# Mutations in a minibinder against RnfH

The target is protein RnfH from Laribacter hongkongensis.

Target sequence: MATTDDISVEVAYALPERQSLVRLKVPAGTTARDAIGLSGLLDQYPGIDADTMKIGIFSRPVKADTVLREHDRVEIYRPLIADPKAVRRARAEAGKAMKKGGGDGDTP

Starting binder: PKLDKSLLEAAKRYILEEYGVDAKEIFAAVPEDVDEYAVTVHIVFDDGDGDLIVLRYDFNTKEFTDVSDEEADEVLENAIFIPLMLYLNQ

Computed backbone of the complex, before any changes:
């Protein structure tokens, strides 16, 4: 009896207060983008832009057209909105924001 | 993976104590080149004003350290930001 060519994969998306994990069985050859589409998460979270989203498998960034393997977990990463240049201008001058402010004084 | 949620908890505590920020979300910044195992990882958080702060965490010593402005710029320009919650489960 031939085995099914379906594979078991998962798709995860995390927000500050909750995370979604969807388990799927998909045909062999399914890509990360395909699995994300099948997961329904794009409908649940309209803020995810399927054309620009960053994704990974087990914390390894991958391209959306990456072909999945049995037991892969696809992770959708939320984009950062901040302008890195503007942010770092604030207190890079002395490394003050990046230096400990002596803040262990509040901890017993 | 050898990491569990203790890194997320440690990062939240460190950031609150050292920066006075209740960080709503914290990221691991990883290079686009895949590293299977790293001795250190960069930690990035938003201080609530749109400021992104970059730290380095050493998995062996379990200590956070400041990074130079140049290192922080390289991280912010080149890394992929993975919510630390997802990173700890791998």
């Amino acid at each position: 009896m031939a085995t099914t060519d379906d594979i078991s994969v998962e798709v995860a998306y995390a927000l500050p207060e909750r995370q979604s994990l969807v388990r799927l069985k998909v045909p062999a050859g399914t890509t990360a983008r395909d699995a994300i589409g099948l997961s329904g998460l794009l409908d649940q979270y309209p803020g995810i832009d399927a054309d620009t989203m960053k994704i990974g498998i087990f914390s390894r960034p991958v391209k959306a057209d990456t072909v999945l393997r049995e037991h892969d977990r696809v992770e959708i990463y939320r984009p950062l909105i901040a302008d890195p240049k503007a942010v770092r201008r604030a207190r890079a001058e002395a490394g003050k924001a990046m230096k400990k402010g002596g803040g262990d004084g509040d901890t017993p | 993976p050898k990491l569990d949620k203790s890194l997320l908890e440690a990062a939240k505590r460190y950031i609150l104590e050292e920066y006075g920020v209740d960080a709503k979300e914290i990221f691991a910044a990883v290079p686009e080149d895949v590293d299977e195992y790293a001795v250190t990882v960069h930690i990035v958080f938003d201080d609530g004003d749109g400021d992104l702060i970059v730290l380095r965490y050493d998995f062996n010593t379990k200590e956070f350290t400041d990074v130079s402005d140049e290192e922080a710029d390289e991280v912010l320009e080149n890394a992929i930001f993975i919510p630390l919650m997802l990173y700890l489960n791998q």

All structures and binding outcomes here come from computation rather than measurement.

## 1. V34A, E36P, D51N

In the binder's loops, Val34 grazes target Arg60 and Pro61, Asp51 grazes target Val87, and Glu36 has no stable contact. The variant is predicted to perform worse than the starting design. It cannot be placed reliably on the target, so the cause is unclear.

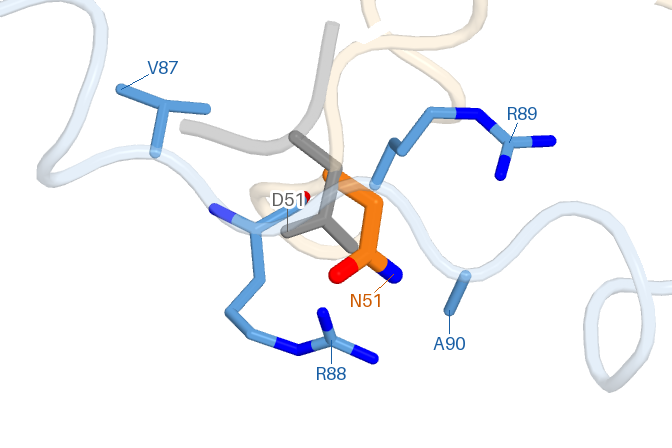
D51N near target Val87, Arg88 and Ala90, with the old side chain gray, the new one orange and target residues blue. In every panel, a dashed line is a polar contact in that particular model; only those that persist from model to model count as bonds in the text.

## 2. V67I, Q90L

Of these binder loop residues, Val67 makes no lasting contact, while Gln90 rests against target Phe58 and Ser59. The mutations shift predicted binding unfavorably. No dependable complex emerges, though losing the polar glutamine beside Ser59 may contribute.

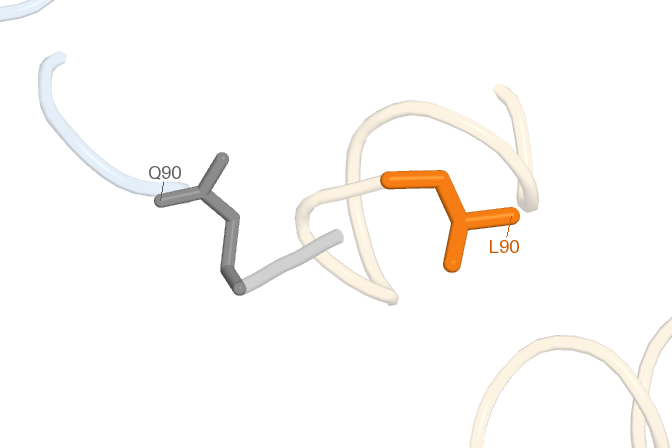
Q90L, with the old binder overlaid on the new pose.

## 3. K2R

Binder Lys2 lies in a loop without a steady target partner. In the K2R variant, the modelled hold on the target is weaker. The placement is uncertain, and contacts do not explain the cost of this charge-preserving mutation.

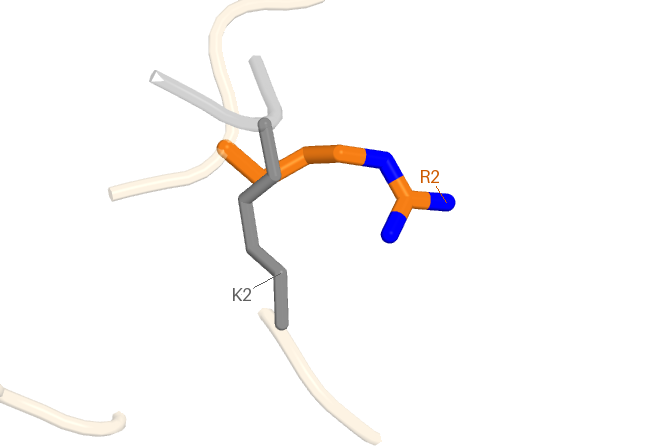
K2R in overlay, with no target residue near enough to draw.

## 4. E25F, F27Y, I82L

Binder loop residue Glu25 touches target Pro16 and forms a salt bridge with Arg78. On the binder's strands, Phe27 meets target Leu80, and Ile82 meets target Ser59 and Tyr77. Predicted binding comes out far weaker than for the starting design, with no reliable pose. The lost charge or altered strand packing could be responsible.

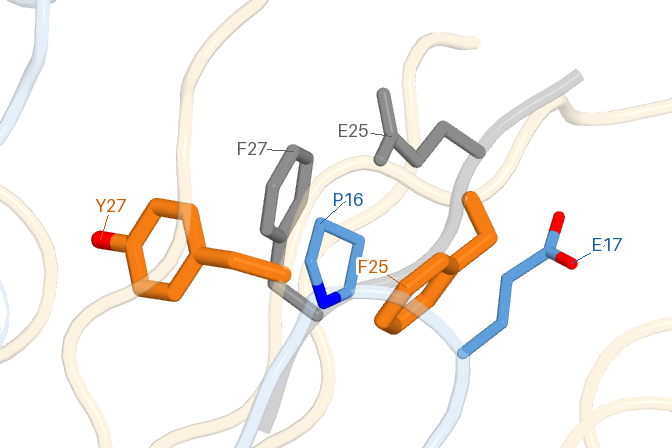
E25F and F27Y in overlay, with target Pro16 and Glu17.

## 5. E17N, K62G

Neither Glu17 in the binder's first helix nor Lys62 in its fourth strand steadily contacts the target. The variant is predicted to perform on par with the starting design and is not kept. Both new residues also lack contacts, which probably explains the tolerance.

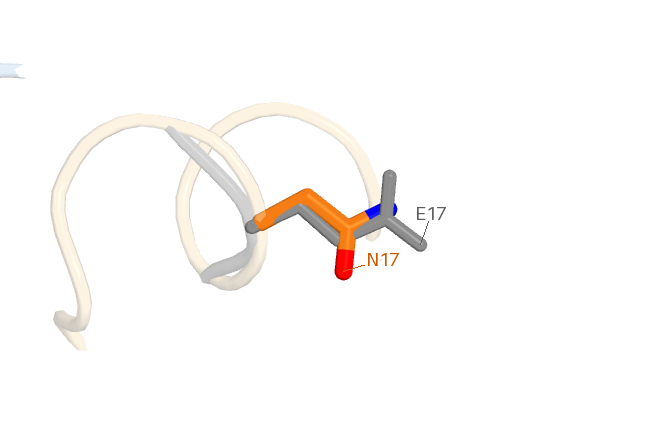
E17N in overlay, with no target residue near enough to draw.

## 6. G50I, D51W

Binder loop residues Gly50 and Asp51 only brush target Val87. The mutations shift predicted binding favorably, making this the best design so far. The binder repositions, with Ile50 against target Val87 and Trp51 against target Ala97 and Met98. Added nonpolar packing is a likely reason.

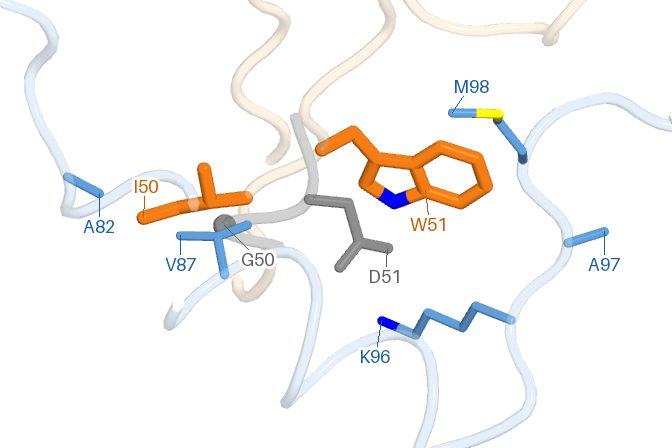
G50I and D51W in overlay, with target Val87, Ala97 and Met98.

## 7. I50G, D66E, M85S

Binder Ile50 touches target Val87, strand residue Asp66 has no stable partner, and helical Met85 skims target Ala14 to Pro16 and Gln19. The modelled hold is about unchanged, and the variant is set aside. Binder Ser85 hydrogen-bonds to the target's Leu15 backbone, and Glu66 touches target Gly101. Either these gains offset the lost isoleucine packing, or Ile50 contributes little.

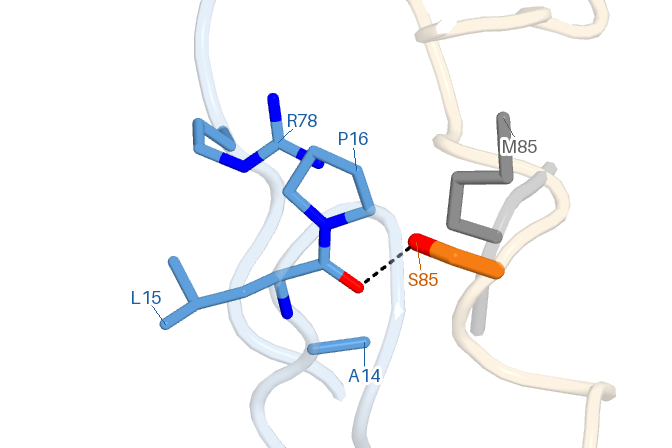
M85S with target Ala14, Leu15, Pro16 and Arg78.

## 8. L7H, K24P, D69E

In the binder, helical Leu7 lacks steady contacts, loop residue Lys24 grazes target Pro16, and helical Asp69 forms a salt bridge with target Arg88. Predicted binding comes out far weaker than for the best design so far. No pose is trustworthy; proline may distort the loop, or the longer glutamate may upset the bridge.

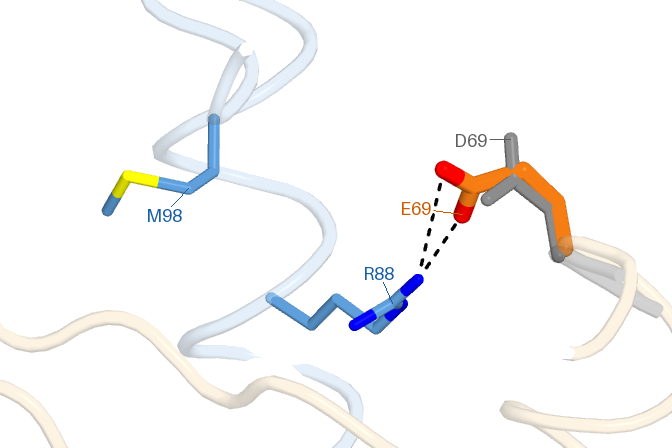
D69E with target Arg88 and Met98.

## 9. D66P, D69E, Y87F

Binder Asp66 has no steady partner, Asp69 pairs with target Arg88, and helical Tyr87 hydrogen-bonds to target Ser59 and Glu75. In the prediction, the variant probably performs worse than the best design so far. The pose moves, bringing binder Glu69 near the like-charged target Asp106. Phe87 touches Ser59 but lacks the hydrogen-bonding hydroxyl. Either change could hurt.

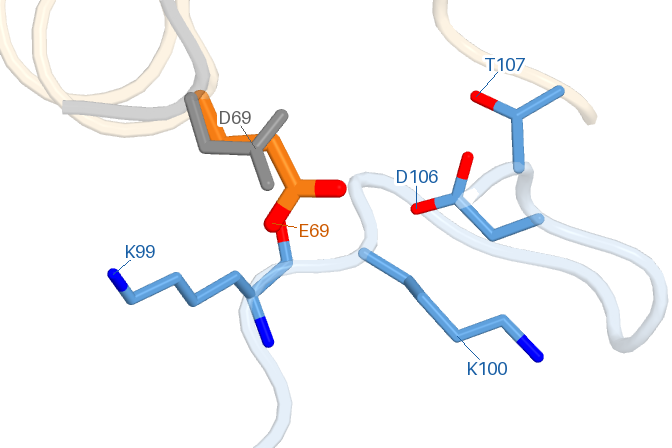
D69E in overlay, with target Lys99 and Asp106.

## 10. I80D

Ile80, on the binder's fifth strand, lies against target Lys54, Pro61 and Tyr77. The mutation probably shifts computed binding unfavorably. Asp80 forms a salt bridge with Lys54 and still touches Pro61, but loses Tyr77. The charge pair apparently does not repay the lost nonpolar packing.

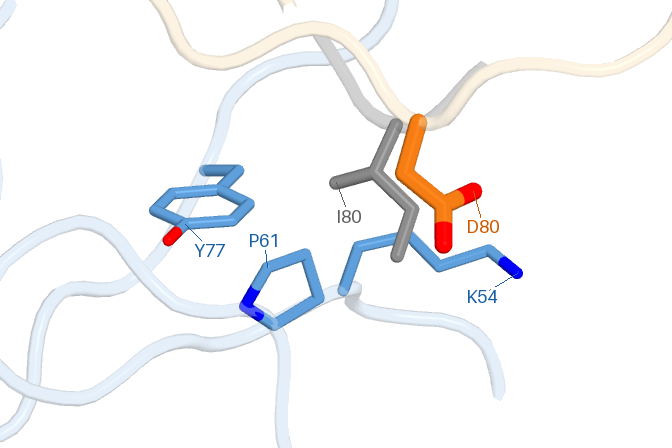
I80D with target Lys54, Pro61 and Tyr77.

## 11. K2R, E9L, L52Y

Binder Lys2 and helical Glu9 lack stable contacts, while strand residue Leu52 touches target Pro84 and Arg88. The predicted hold is stronger, and all three mutations are carried forward. Tyr52 adds packing with target Leu80 and Val87, and its backbone hydrogen-bonds to Arg88. As the only new residue in contact, it is the likeliest contributor, though it is not tested alone.

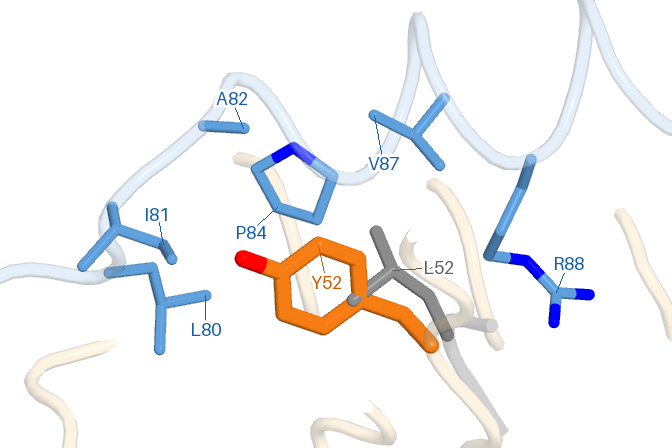
L52Y with target Leu80, Pro84, Val87 and Arg88.

## 12. W51Y, Y52L, D66E

Binder Trp51 touches target Arg91 and Lys96 to Met98, Tyr52 covers target Leu80, Pro84, Val87 and Arg88, and Asp66 now pairs with target Lys100. Predicted binding comes out about equal to the best design so far, which stays. Tyr51 retains Arg91 and Met98, Leu52 retains only Pro84, and Glu66 keeps the bridge. Gains elsewhere, including a bridge from binder Glu18 to Lys100, may compensate.

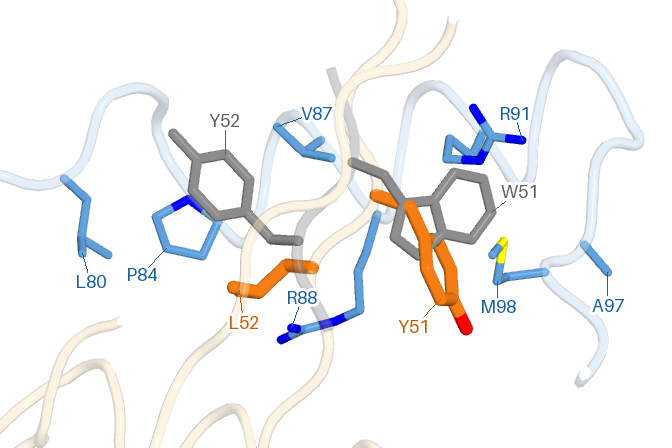
W51Y and Y52L with target Pro84, Arg91 and Met98.

## 13. I50G, K62D, M85Q

Binder Ile50 now rests on target Ile81 and Met85 on target Pro16, while Lys62 has no steady partner. The variant is predicted to perform better than the best design so far and replaces it. Gly50 and Gln85 only skim the target, and Asp62 makes no stable contact, so local contacts do not explain the gain. A new salt bridge from binder Glu32 to target Lys54 may help.

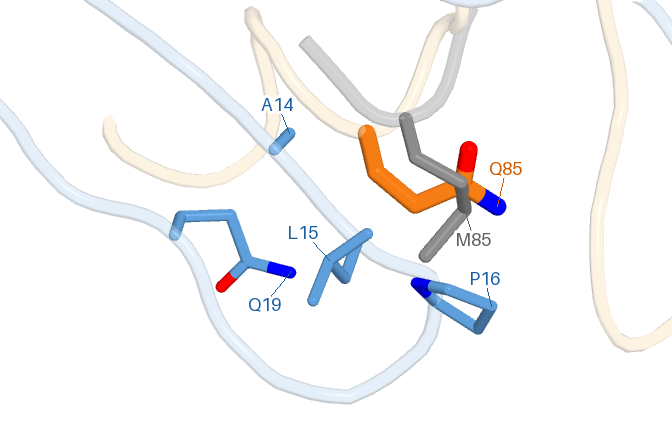
M85Q with target Ala14, Leu15, Pro16 and Gln19.

## 14. L7H, D49E

Neither binder Leu7 nor loop residue Asp49 steadily engages the target. The mutations shift predicted binding favorably, and both are kept. His7 has no stable contact, but Glu49 forms a salt bridge with target Arg91, plausibly through its longer reach. Tolerance of His7 here suggests that the other mutations drive the loss in variant 8.

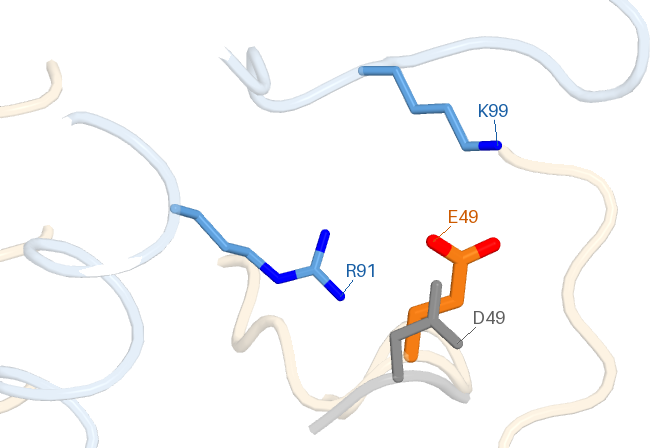
D49E with target Arg91 and Lys99.

## 15. D66P

Asp66, on the binder's fourth strand, forms a salt bridge with target Lys100. The modelled hold is slightly stronger with D66P, which is kept. Pro66 has no steady contact, but binder Val34 and Glu36 now meet target Arg60, the latter through a salt bridge. The benefit therefore seems indirect.

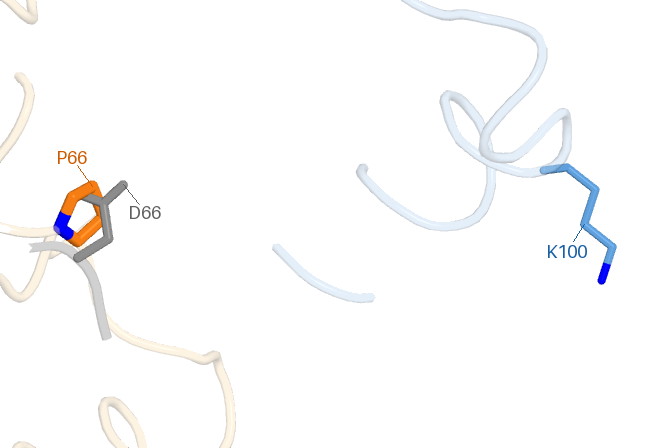
D66P with target Lys100.

## 16. E32Y, Y52L, I82W

Binder loop residue Glu32 grazes target Lys54 and Pro61, and Ile82 touches target Ser59 and Tyr77. Tyr52 meets target Leu80 and Val87 and hydrogen-bonds to the Ile81 and Ala82 backbone. Predicted binding comes out far weaker than for the best design so far, with no credible placement. Since variant 12 tolerates Y52L, crowding by Trp82 is a reasonable suspect, but no mutation is isolated.

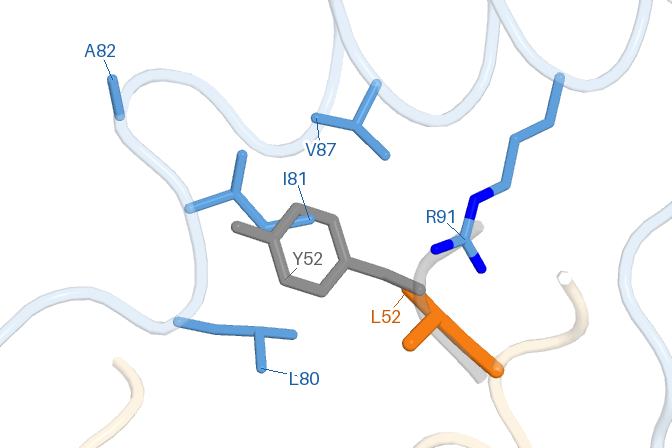
Y52L with target Leu80, Ile81, Ala82 and Val87.

## What the predictions favor

Variant 15 is the best overall, with predicted binding far better than the starting design's.

Final sequence: PRLDKSHLLAAKRYILEEYGVDAKEIFAAVPEDVDEYAVTVHIVFDDGEGWYIVLRYDFNTDEFTPVSDEEADEVLENAIFIPLQLYLNQ

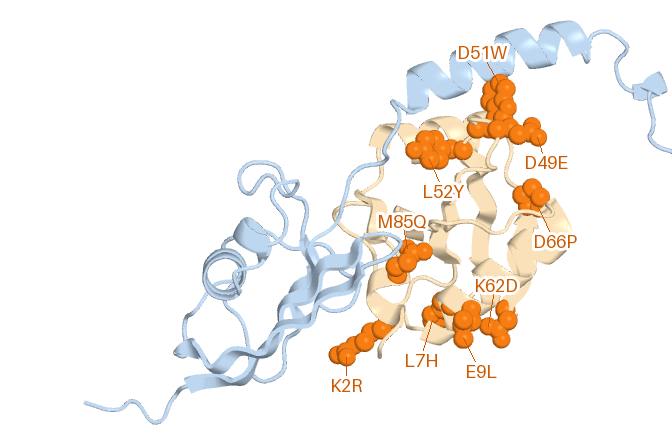
The final complex, with the target pale blue, the binder pale orange and side chains that differ from the start as orange spheres.

The predictions favor nonpolar strand residues: binder Ile80 and Ile82 around target Tyr77, and Phe27 and Phe81 on target Leu80. Aromatic Trp51 and Tyr52 extend the packing along the target helix bearing Val87 and Arg91, although each arrives with other mutations.

Acidic binder residues suit the surrounding basic side chains, with Glu25 at target Arg78, Glu36 at Arg60, Asp69 and Asp73 at Arg88, and Glu77 at Lys85. Binder Tyr87 supplies a hydroxyl for target Ser59 and Glu75.

Aspartate at binder position 80 is probably best avoided. Variants that replace Glu25, Phe27, Asp69, Ile82 or Tyr87, or put proline at position 24, also appear disfavored, though these changes are tested only in combinations.